Client: The target is an aminotransferase class I/II-fold pyridoxal phosphate-dependent enzyme from Staphylococcus aureus, possibly just one domain: MPPIHGKNIATRILNDESLLRTWREELDDMKKSLNEKRELLFSKMNDYEIPKDIIGFYNQKGMFVVLNITREQIKKLRTKYSIYILDNGRVSISTITGNNIDYICNGIKNVLKNR

The starting binder is an antibody Fv, numbered sequentially along each chain: VH: DVQLQESGPSLVKPSQTLSLTCSVTGDSVTSYRRSWIRKFPGNRLEYMGYVSSKGETYYNPSLKSRISITRDTSKNQYYLDLNSVTTEDTATYYCANLVKDYWGQGTLVTVSA VL: DIVLTQSPATLSVTPGNSVSLSCRASQSIRLLLHWYQQKSHESPRLLIKYASTRLSGIPSRFRGRGRGTRFRLSINSVETEDFGMYFCQQIFKQPRTFGGGTKLEIK

Structure prediction before any mutation:
């Protein structure tokens, strides 16, 4: 969910149509961004030759990817690499950027070596 | 301090096999996919193929019947063999780890009678 | 194969001026495009990954943009060290083809 912009609560009625159009545009932009980030993640995971069975369920509307890795591997990503994945293996797609994707994928590859 | 270095003959006759070696130091040849790329006179680059960390290969269909990429993990090297060369195979050949953007210096191979 | 068409083939510029290089793909490659620089007698160097992400150490005067089939590399205030060849590469599918290159030369 995008952050709330401004605090123009008093003008809400006058901007109802404008607010709805703006909100719809922000949702569409977020969908495009999430799809692009998902594609970058999968492309980079392929480059690092991370096995396809490590990639769990995802869909076009999802805001996360689920990694099929162990709790010990998740802990190591957090403690050794400072990569914060939820304990159920979920990675928020919105946090992935071109700048951090190599680091994230390299960390995943490394914890897979230490099964 | 990772280094890739190509070696092999600079001159090959038509119909022969062009054979090059990429020596990898500072990293294992099995750590990443290893690629060969060539640059023709006139500055056109062609992606030739790779050998994966598991030893699986991919070859550009434009080269499919002529190309072989292999490796020797004990020597930490990987190799390019290109069969039945013609003068159109004259190019500078690069070995590369495109995941980390590490390239050899390139070696010019001229195919001439 | 996905064809990448770079234009212009040669771009002559006086240092200090700005330029823009074009790369067009024969089909959508989303954001999966890299830009390389190659100076004389050197190996290619990756400048920009995923259309717009500069690698560490690349000057901010280099800026990539675009998506789908149309991509551009901009160089603001060209410096003498920037002259050389520029290639785009798509990483959407194999073979990961390169564009034909743009030669940036001094005017």
């Amino acid at each position: 969910m995008p952050p709330i912009h401004g605090k123009n609560i008093a003008t809400r009625i006058l901007n109802d149509e404008s607010l709805l159009r703006t909100w719809r545009e922000e949702l569409d932009d977020m969908k495009k961004s999430l799809n692009e980030k998902r594609e970058l993640l999968f492309s980079k995971m392929n480059d690092y030759e991370i096995p396809k069975d490590i990639i769990g369920f995802y869909n076009q509307k999802g805001m996360f990817v689920v990694l099929n890795i162990t709790r010990e591997q998740i802990k190591k990503l957090r403690t050794k690499y400072s990569i914060y994945i939820l304990d159920n293996g979920r990675v928020s797609i919105s946090t992935i950027t071109g700048n951090n994707i190599d680091y994230i994928c390299n960390g995943i590859k490394n914890v897979l070596k230490n099964r | 301090d990772v280094q890739l270095q190509e070696s092999g003959p600079s001159l090959v006759k038509p119909s022969q096999t062009l054979s090059l070696t990429c020596s990898v130091t500072g990293d294992s040849v099995t750590s990443y996919r290893r690629s060969w790329i060539r640059k023709f006179p006139g500055n056109r680059l062609e992606y030739m193929g790779y050998v994966s960390s598991k030893g699986e290969t991919y070859y550009n269909p434009s080269l499919k019947s002529r190309i072989s990429i292999t490796r020797d993990t004990s020597k930490n090297q990987y190799y390019l063999d290109l069969n039945s060369v013609t003068t159109e195979d004259t190019a500078t050949y690069y070995c590369a780890n495109l995941v980390k953007d590490y390239w050899g210096q390139g070696t010019l191979v001229t195919v001439s009678a | 194969d996905i064809v990448l068409t770079q234009s212009p083939a040669t771009l002559s510029v006086t240092p200090g001026n700005s330029v823009s290089l074009s790369c067009r793909a024969s089909q959508s490659i989303r954001l999966l495009l890299h830009w390389y620089q190659q100076k004389s007698h050197e190996s290619p160097r990756l400048l920009i990954k995923y259309a717009s992400t500069r690698l560490s150490g690349i000057p901010s005067r280099f800026r990539g943009r675009g998506r789908g089939t149309r991509f551009r590399l901009s160089i603001n205030s060209v410096e003498t060290e920037d002259f050389g060849m520029y290639f785009c590469q798509q990483i959407f599918k194999q073979p990961r083809t390169f564009g034909g290159g743009t030669k940036l030369e001094i005017k």

What is the site like?

Consultant: It is mostly helical. The target presents acidic Glu36, Glu39, Asp47, Glu49 and Asp102, nonpolar Leu40 and Ile101, aromatic Tyr48 and several lysines. All structures here are modelled, and every verdict on binding is a prediction from them, not a measurement.

Client: The first mutant is light Q94E. Gln94, in CDR-L3, has no steady target contact.

Consultant: It scores level with the start, which remains the working design. Glu94 makes no lasting contact either.

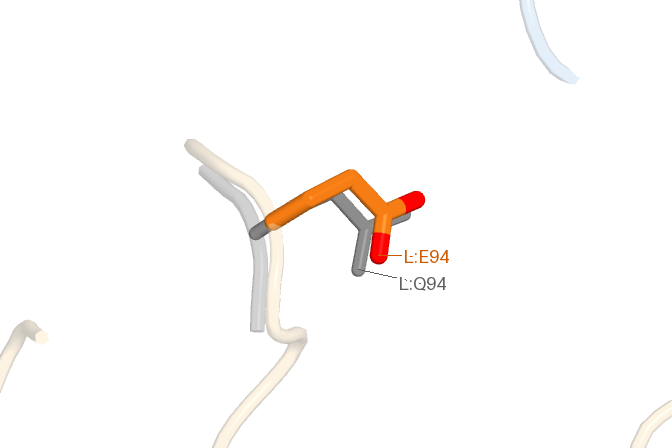
Light Q94E, with no target residue near enough to draw; close-ups show old side chains gray, new ones orange and target residues blue. Only one of the repeated predictions is pictured each time, with dashes for its possible hydrogen bonds; the discussion ignores those that don't recur across predictions.

Client: What about heavy S53T with light F92K? Ser53 hydrogen-bonds to target Glu49 through backbone and side chain; Phe92 has no stable contact.

Consultant: This is expected to be a stronger binder and becomes the working design. Thr53 keeps both bonds and adds packing on Glu49, plausibly through its methyl group. Heavy Arg33 gains a hydrogen bond to target Asn46, while Lys92 finds no steady partner. Neither edit can take sole credit.

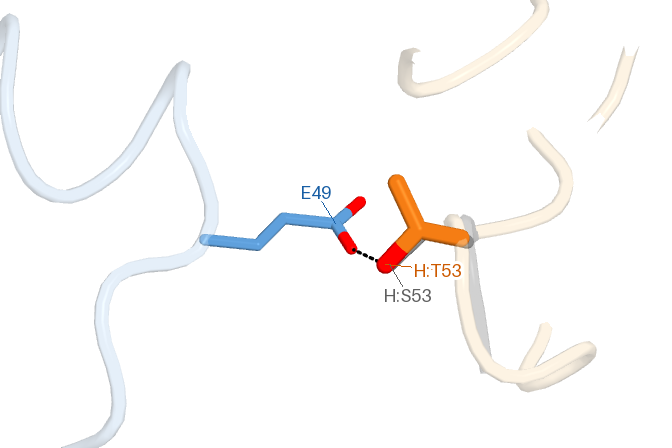
Heavy S53T beside target Glu49.

Client: And light Q94E on this background, where Gln94 still lacks a partner?

Consultant: Predicted affinity is essentially unchanged, so the edit is left out. Glu94 stays unengaged, and heavy Arg33 loses its new bond.

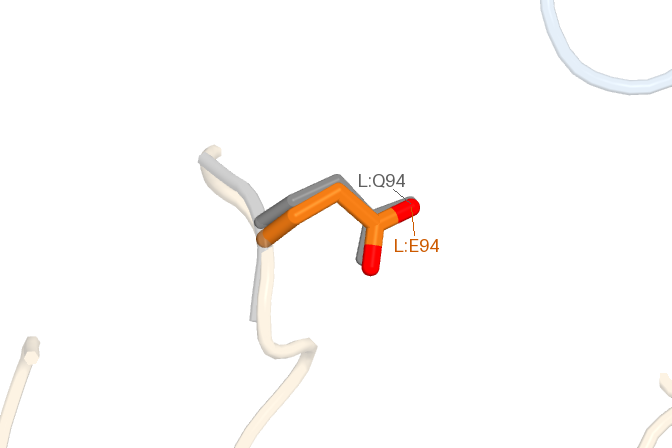
Light Q94E, with no target residue close enough to show.

Client: Next is light L31Y/T53L. Leu31 rests against target Glu36, and Thr53 against Gly98.

Consultant: The pair is expected to reduce affinity sharply and is dropped. The model cannot place the antibody with confidence. Either larger side chain might crowd the interface, but there are no reliable contacts to check.

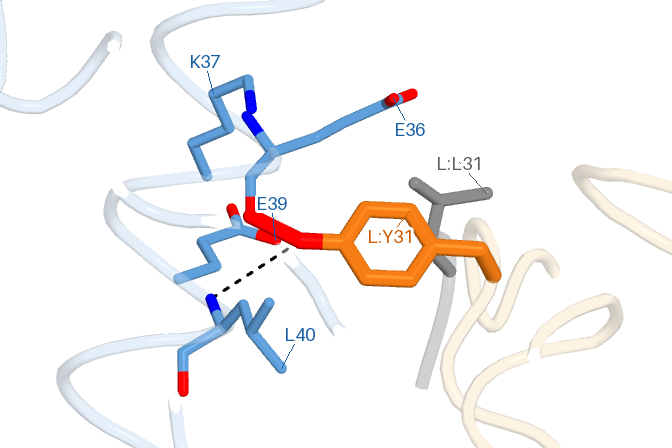
Light L31Y near target Glu36, Lys37, Glu39 and Leu40.

Client: Light R30G? Arg30, in CDR-L1, lies against target Glu39 and forms a salt bridge with it.

Consultant: That is expected to enhance affinity, and it joins the working design. Gly30 only grazes Glu36 and Glu39, but light Leu32 gains packing on target Leu40 and Ser43, and light Tyr50 on Gly98. Removing the long side chain probably lets the light chain settle closer, outweighing the lost salt bridge.

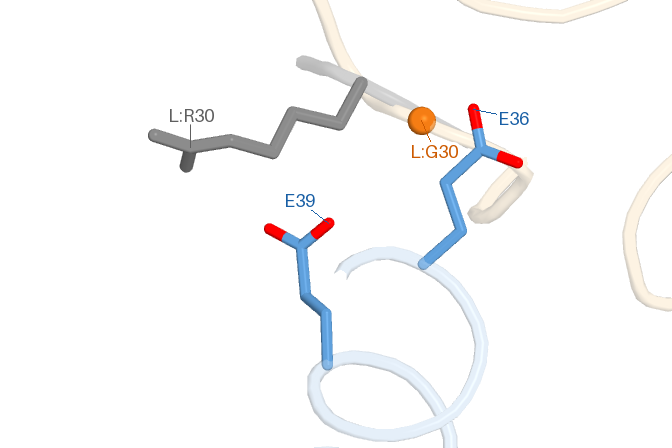
Light R30G beside target Glu36 and Glu39.

Client: How about light L32Y/K49R? Leu32 sits on target Glu39, Leu40 and Ser43; framework Lys49 pairs with Asp102.

Consultant: This mutant scores far below the working design and yields no trustworthy pose. Arginine preserves the charge, so I suspect the bulky tyrosine, though the edits are not separated.

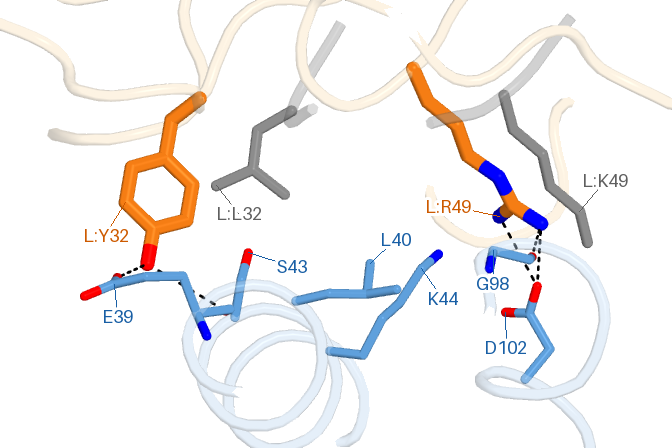
Light L32Y/K49R with target Glu39, Leu40, Ser43, Lys44, Gly98 and Asp102.

Client: Now heavy R33K/V99Y with light G30D/Y50D. Arg33 bonds to the target's Asn46 backbone and forms salt bridges with Asp47 and Glu49. Val99 contacts Asp47 and Tyr48, and Gly30 skims Glu36 and Glu39. Tyr50 covers Leu40, Lys44, Gly98 and Ile101, hydrogen-bonding to Lys44 and Asp102.

Consultant: A much weaker binder is expected, again with no dependable pose, so the working design stands. Both aspartates would bring negative charge near target acids, but any of the edits could contribute.

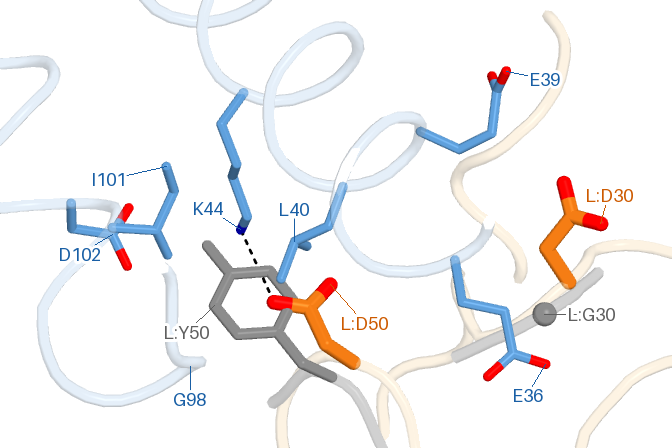
Light G30D/Y50D with target Glu36, Glu39, Leu40, Lys44, Gly98, Ile101 and Asp102.

Client: What of heavy T53L with light I29L/G30K/L32F? Thr53 grips target Glu49, Ile29 and Gly30 brush Glu39, and Leu32 covers Glu39, Leu40 and Ser43.

Consultant: It scores far below the working design. Lys30 forms a salt bridge with Glu39, but Leu53 loses the side-chain hydrogen bond, Leu29 has no steady contact, and Phe32 misses Leu40. Light Tyr50 also lets go of Gly98, Ile101 and Asp102, suggesting that the light chain sits less snugly.

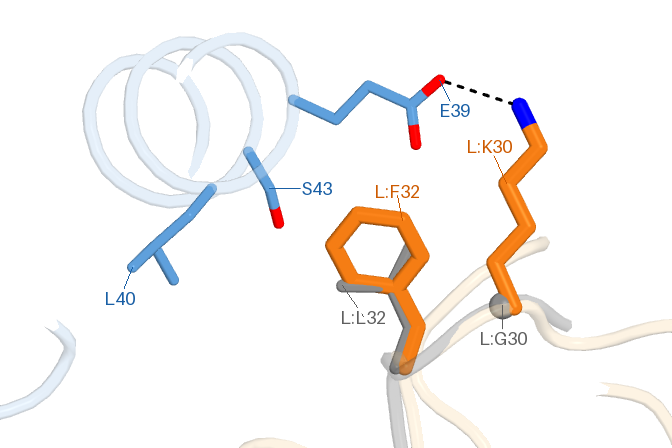
Light G30K/L32F near target Glu39, Leu40 and Ser43, with the old binder overlaid on the new pose.

Client: And heavy Y32H/T53S with light G30R/L32F? Heavy Tyr32 leans on target Tyr48; the others start from the contacts just described.

Consultant: These are expected to reduce affinity greatly and are discarded. His32 still meets Tyr48, and Arg30 restores its salt bridge. However, Ser53 gives up packing on Glu49, Phe32 misses Ser43, and light Tyr50 loses the same contacts. The shared pattern hints that bulk at light 30 and 32 displaces Tyr50.

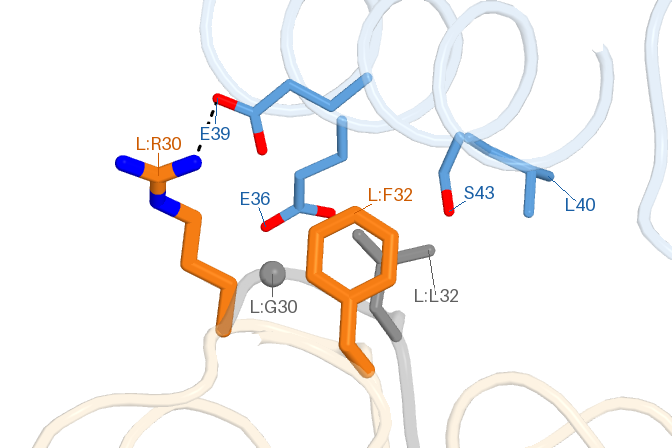
Light G30R/L32F near target Glu36, Glu39, Leu40 and Ser43.

Client: Light R96K? Arg96, in CDR-L3, makes a salt bridge with target Asp47.

Consultant: This one scores above the working design and replaces it. Lys96 keeps the bridge, and light Arg67 gains packing on target Glu36. The contacts do not clearly explain the gain.

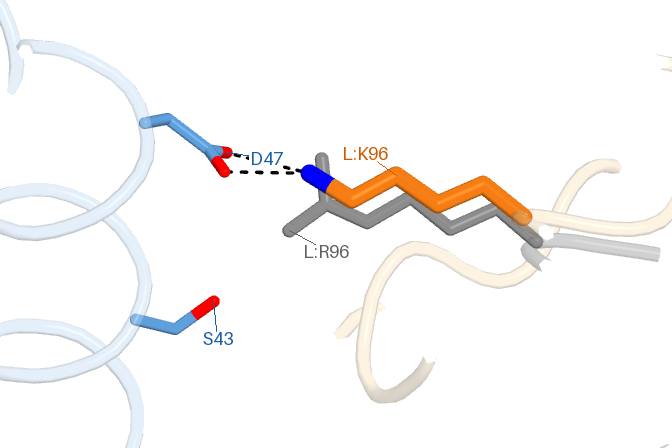
Light R96K beside target Ser43 and Asp47.

Client: Then heavy K100R/D101N with light I29V/K93Q. Ile29 brushes target Glu39; the others currently have no steady contact.

Consultant: The combination is expected to enhance affinity, and all four carry forward. Arg100, in CDR-H3, packs against target Tyr48 and hydrogen-bonds to it, while heavy Tyr32 gains contact with Lys109. Asn101, Val29 and Gln93 have no lasting partners. Arginine's flat guanidinium suits an aromatic neighbour, making it a plausible but unproven cause.

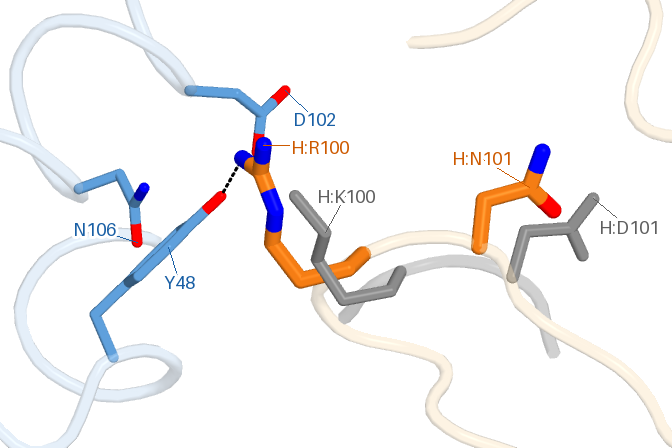
Heavy K100R/D101N near target Tyr48, Asp102 and Asn106.

Client: What about light K92W? By now Lys92 has a salt bridge with target Glu39.

Consultant: It is expected to be a weaker binder, so lysine stays. Trp92 lies against Glu39 but cannot pair with its charge, and light Leu32 loses contact with that glutamate. Positive charge seems more useful here than bulk.

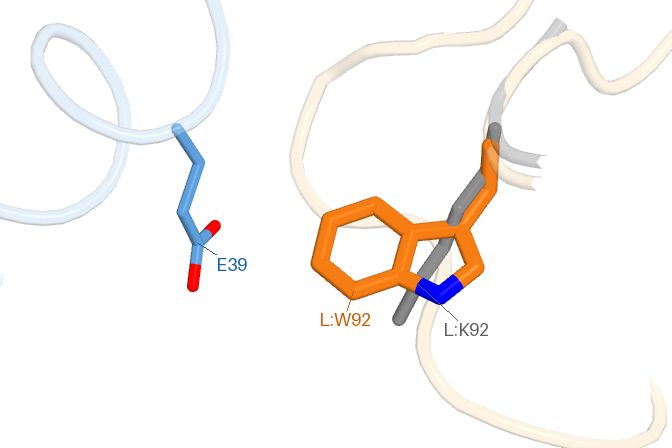
Light K92W beside target Glu39.

Client: Heavy R100M with light Y50S? Arg100 holds target Tyr48. Tyr50, in CDR-L2, spans Leu40, Lys44, Gly98, Ile101 and Asp102, hydrogen-bonding to the last.

Consultant: The mutant scores below the working design. Met100 retains packing without the hydrogen bond, and Ser50 hardly reaches the target. Light Ile91 gains a backbone bond to Ser43 and light Lys92 packs on Glu39, apparently too little to compensate.

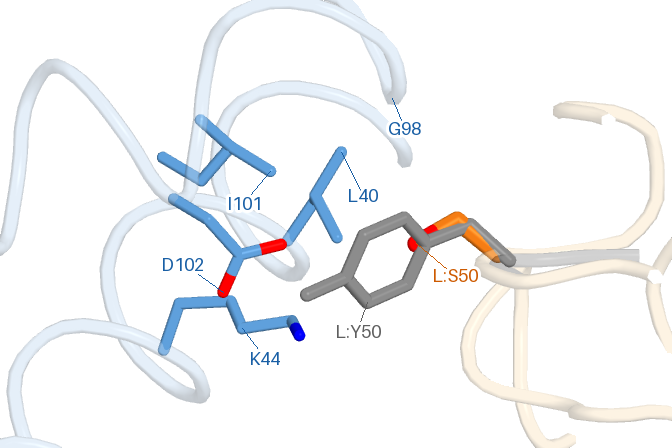
Light Y50S with target Leu40, Lys44, Gly98, Ile101 and Asp102.

Client: And light L32H alone, replacing the leucine on target Glu39, Leu40 and Ser43?

Consultant: It is expected to reduce affinity severely and is not kept. His32 only skims those residues, and light Tyr50 loses packing on Asp102. A branched, nonpolar side chain probably fits this helix surface better than a flat ring.

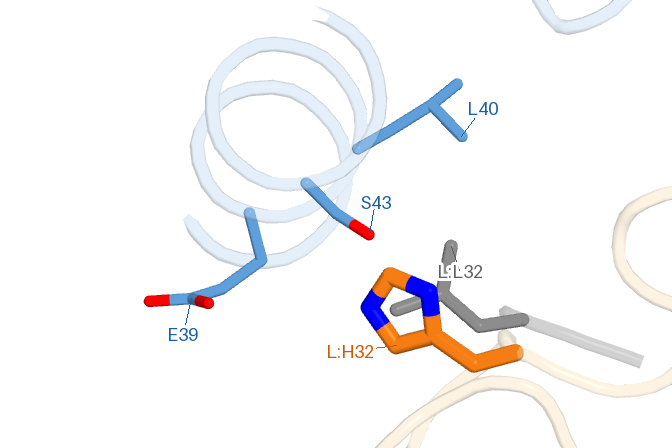
Light L32H against target Glu39, Leu40 and Ser43.

Client: Light K96Y? Lys96 pairs with target Asp47.

Consultant: It scores about even with the working design, which keeps lysine. Tyr96 hydrogen-bonds to Asp47 and packs against it, which seems to make up for the salt bridge.

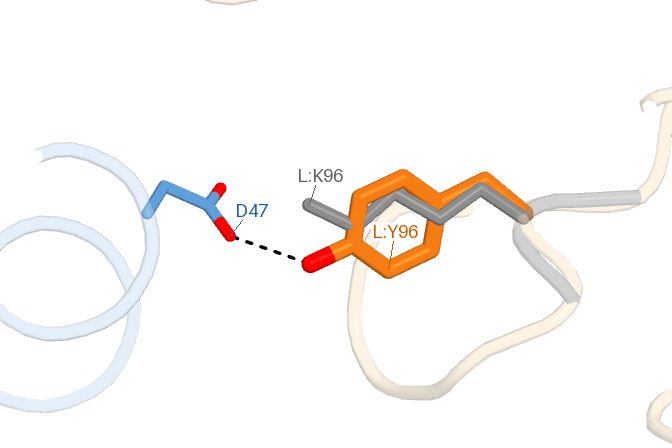
Light K96Y beside target Asp47.

Client: How does light G30S/Y50G fare? Gly30 grazes target Glu39, and Tyr50 covers its patch around Leu40 and Asp102.

Consultant: A weaker binder is expected, so neither edit stays. Ser30 hydrogen-bonds to Glu39, but light Leu32 and Lys92 lose their contacts with it, and Gly50 holds nothing. Losing the tyrosine's broad surface is a likely cost, though it is not isolated.

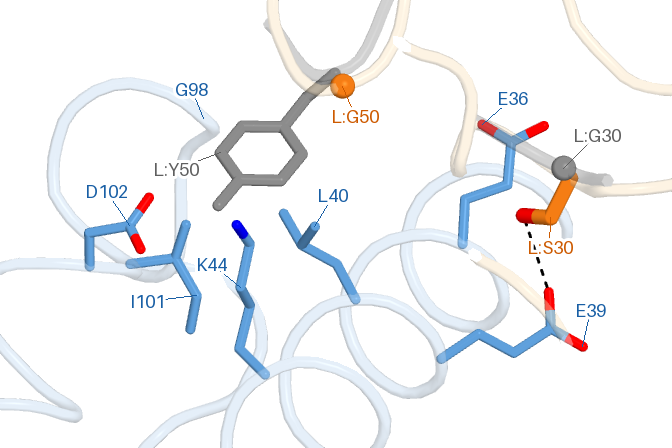
Light G30S/Y50G with target Glu36, Glu39, Leu40, Lys44, Gly98, Ile101 and Asp102.

Client: What about heavy K54Y with light L32F? Lys54 just reaches target Glu49; Leu32 sits on Glu39, Leu40 and Ser43.

Consultant: This scores below the working design and is dropped. Tyr54 bonds to the Glu49 backbone, Phe32 keeps leucine's partners, and heavy Arg100 gains packing on Asn106. But light Tyr50 loses packing on Asp102, and light Arg67 on Glu36. The ring may again unsettle the light chain, although heavy K54Y could contribute.

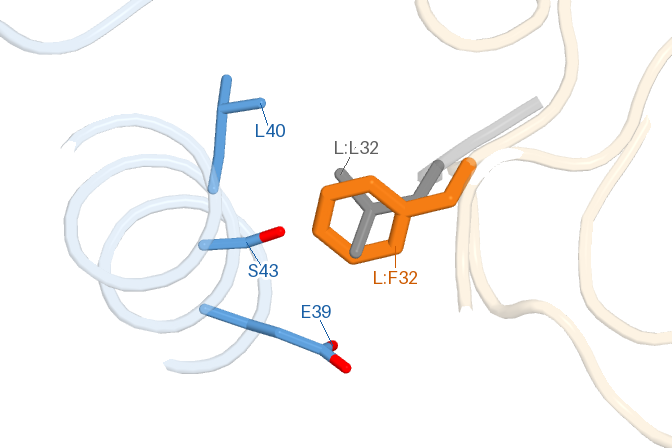
Light L32F against target Glu39, Leu40 and Ser43.

Client: Which design is best overall?

Consultant: The one carrying heavy S53T/K100R/D101N and light I29V/R30G/F92K/K93Q/R96K. It has a confidently modelled interface and is expected to be a much stronger binder than the start.

Its sequence is: VH: DVQLQESGPSLVKPSQTLSLTCSVTGDSVTSYRRSWIRKFPGNRLEYMGYVSTKGETYYNPSLKSRISITRDTSKNQYYLDLNSVTTEDTATYYCANLVRNYWGQGTLVTVSA VL: DIVLTQSPATLSVTPGNSVSLSCRASQSVGLLLHWYQQKSHESPRLLIKYASTRLSGIPSRFRGRGRGTRFRLSINSVETEDFGMYFCQQIKQQPKTFGGGTKLEIK

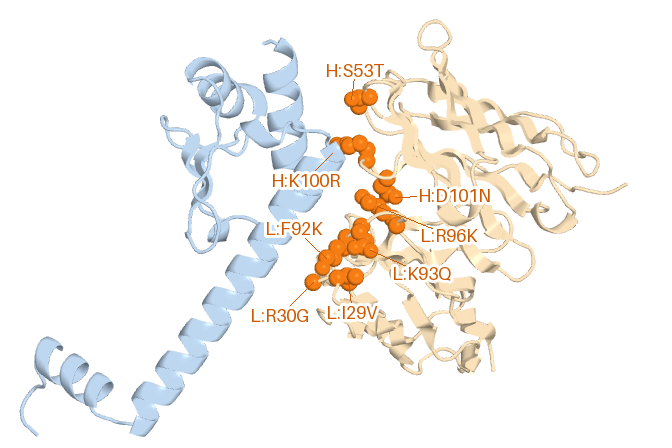
The final complex, target pale blue and binder pale orange, with side chains that differ from the start as orange spheres.

Client: So what does this target want from a binder?

Consultant: The predictions favor positive side chains facing its acids: heavy Arg33 at Asp47 and Glu49, light Lys49 at Asp102, light Arg67 at Glu36 and light Lys92 at Glu39. Light 96 serves Asp47 about equally with lysine or tyrosine. Heavy Thr53 offers Glu49 a hydroxyl and packing, while heavy Tyr32, Val99 and Arg100 surround target Tyr48.

They also favor close fit in the light chain: glycine at 30, leucine at 32 and a broad tyrosine at 50. Avoid rings at light 32, small replacements at light 50 and tryptophan at light 92, bearing in mind that only L32H and K92W appear alone. Avoid a long side chain at light 30 too: its salt bridge appears to be worth less than the packing it displaces.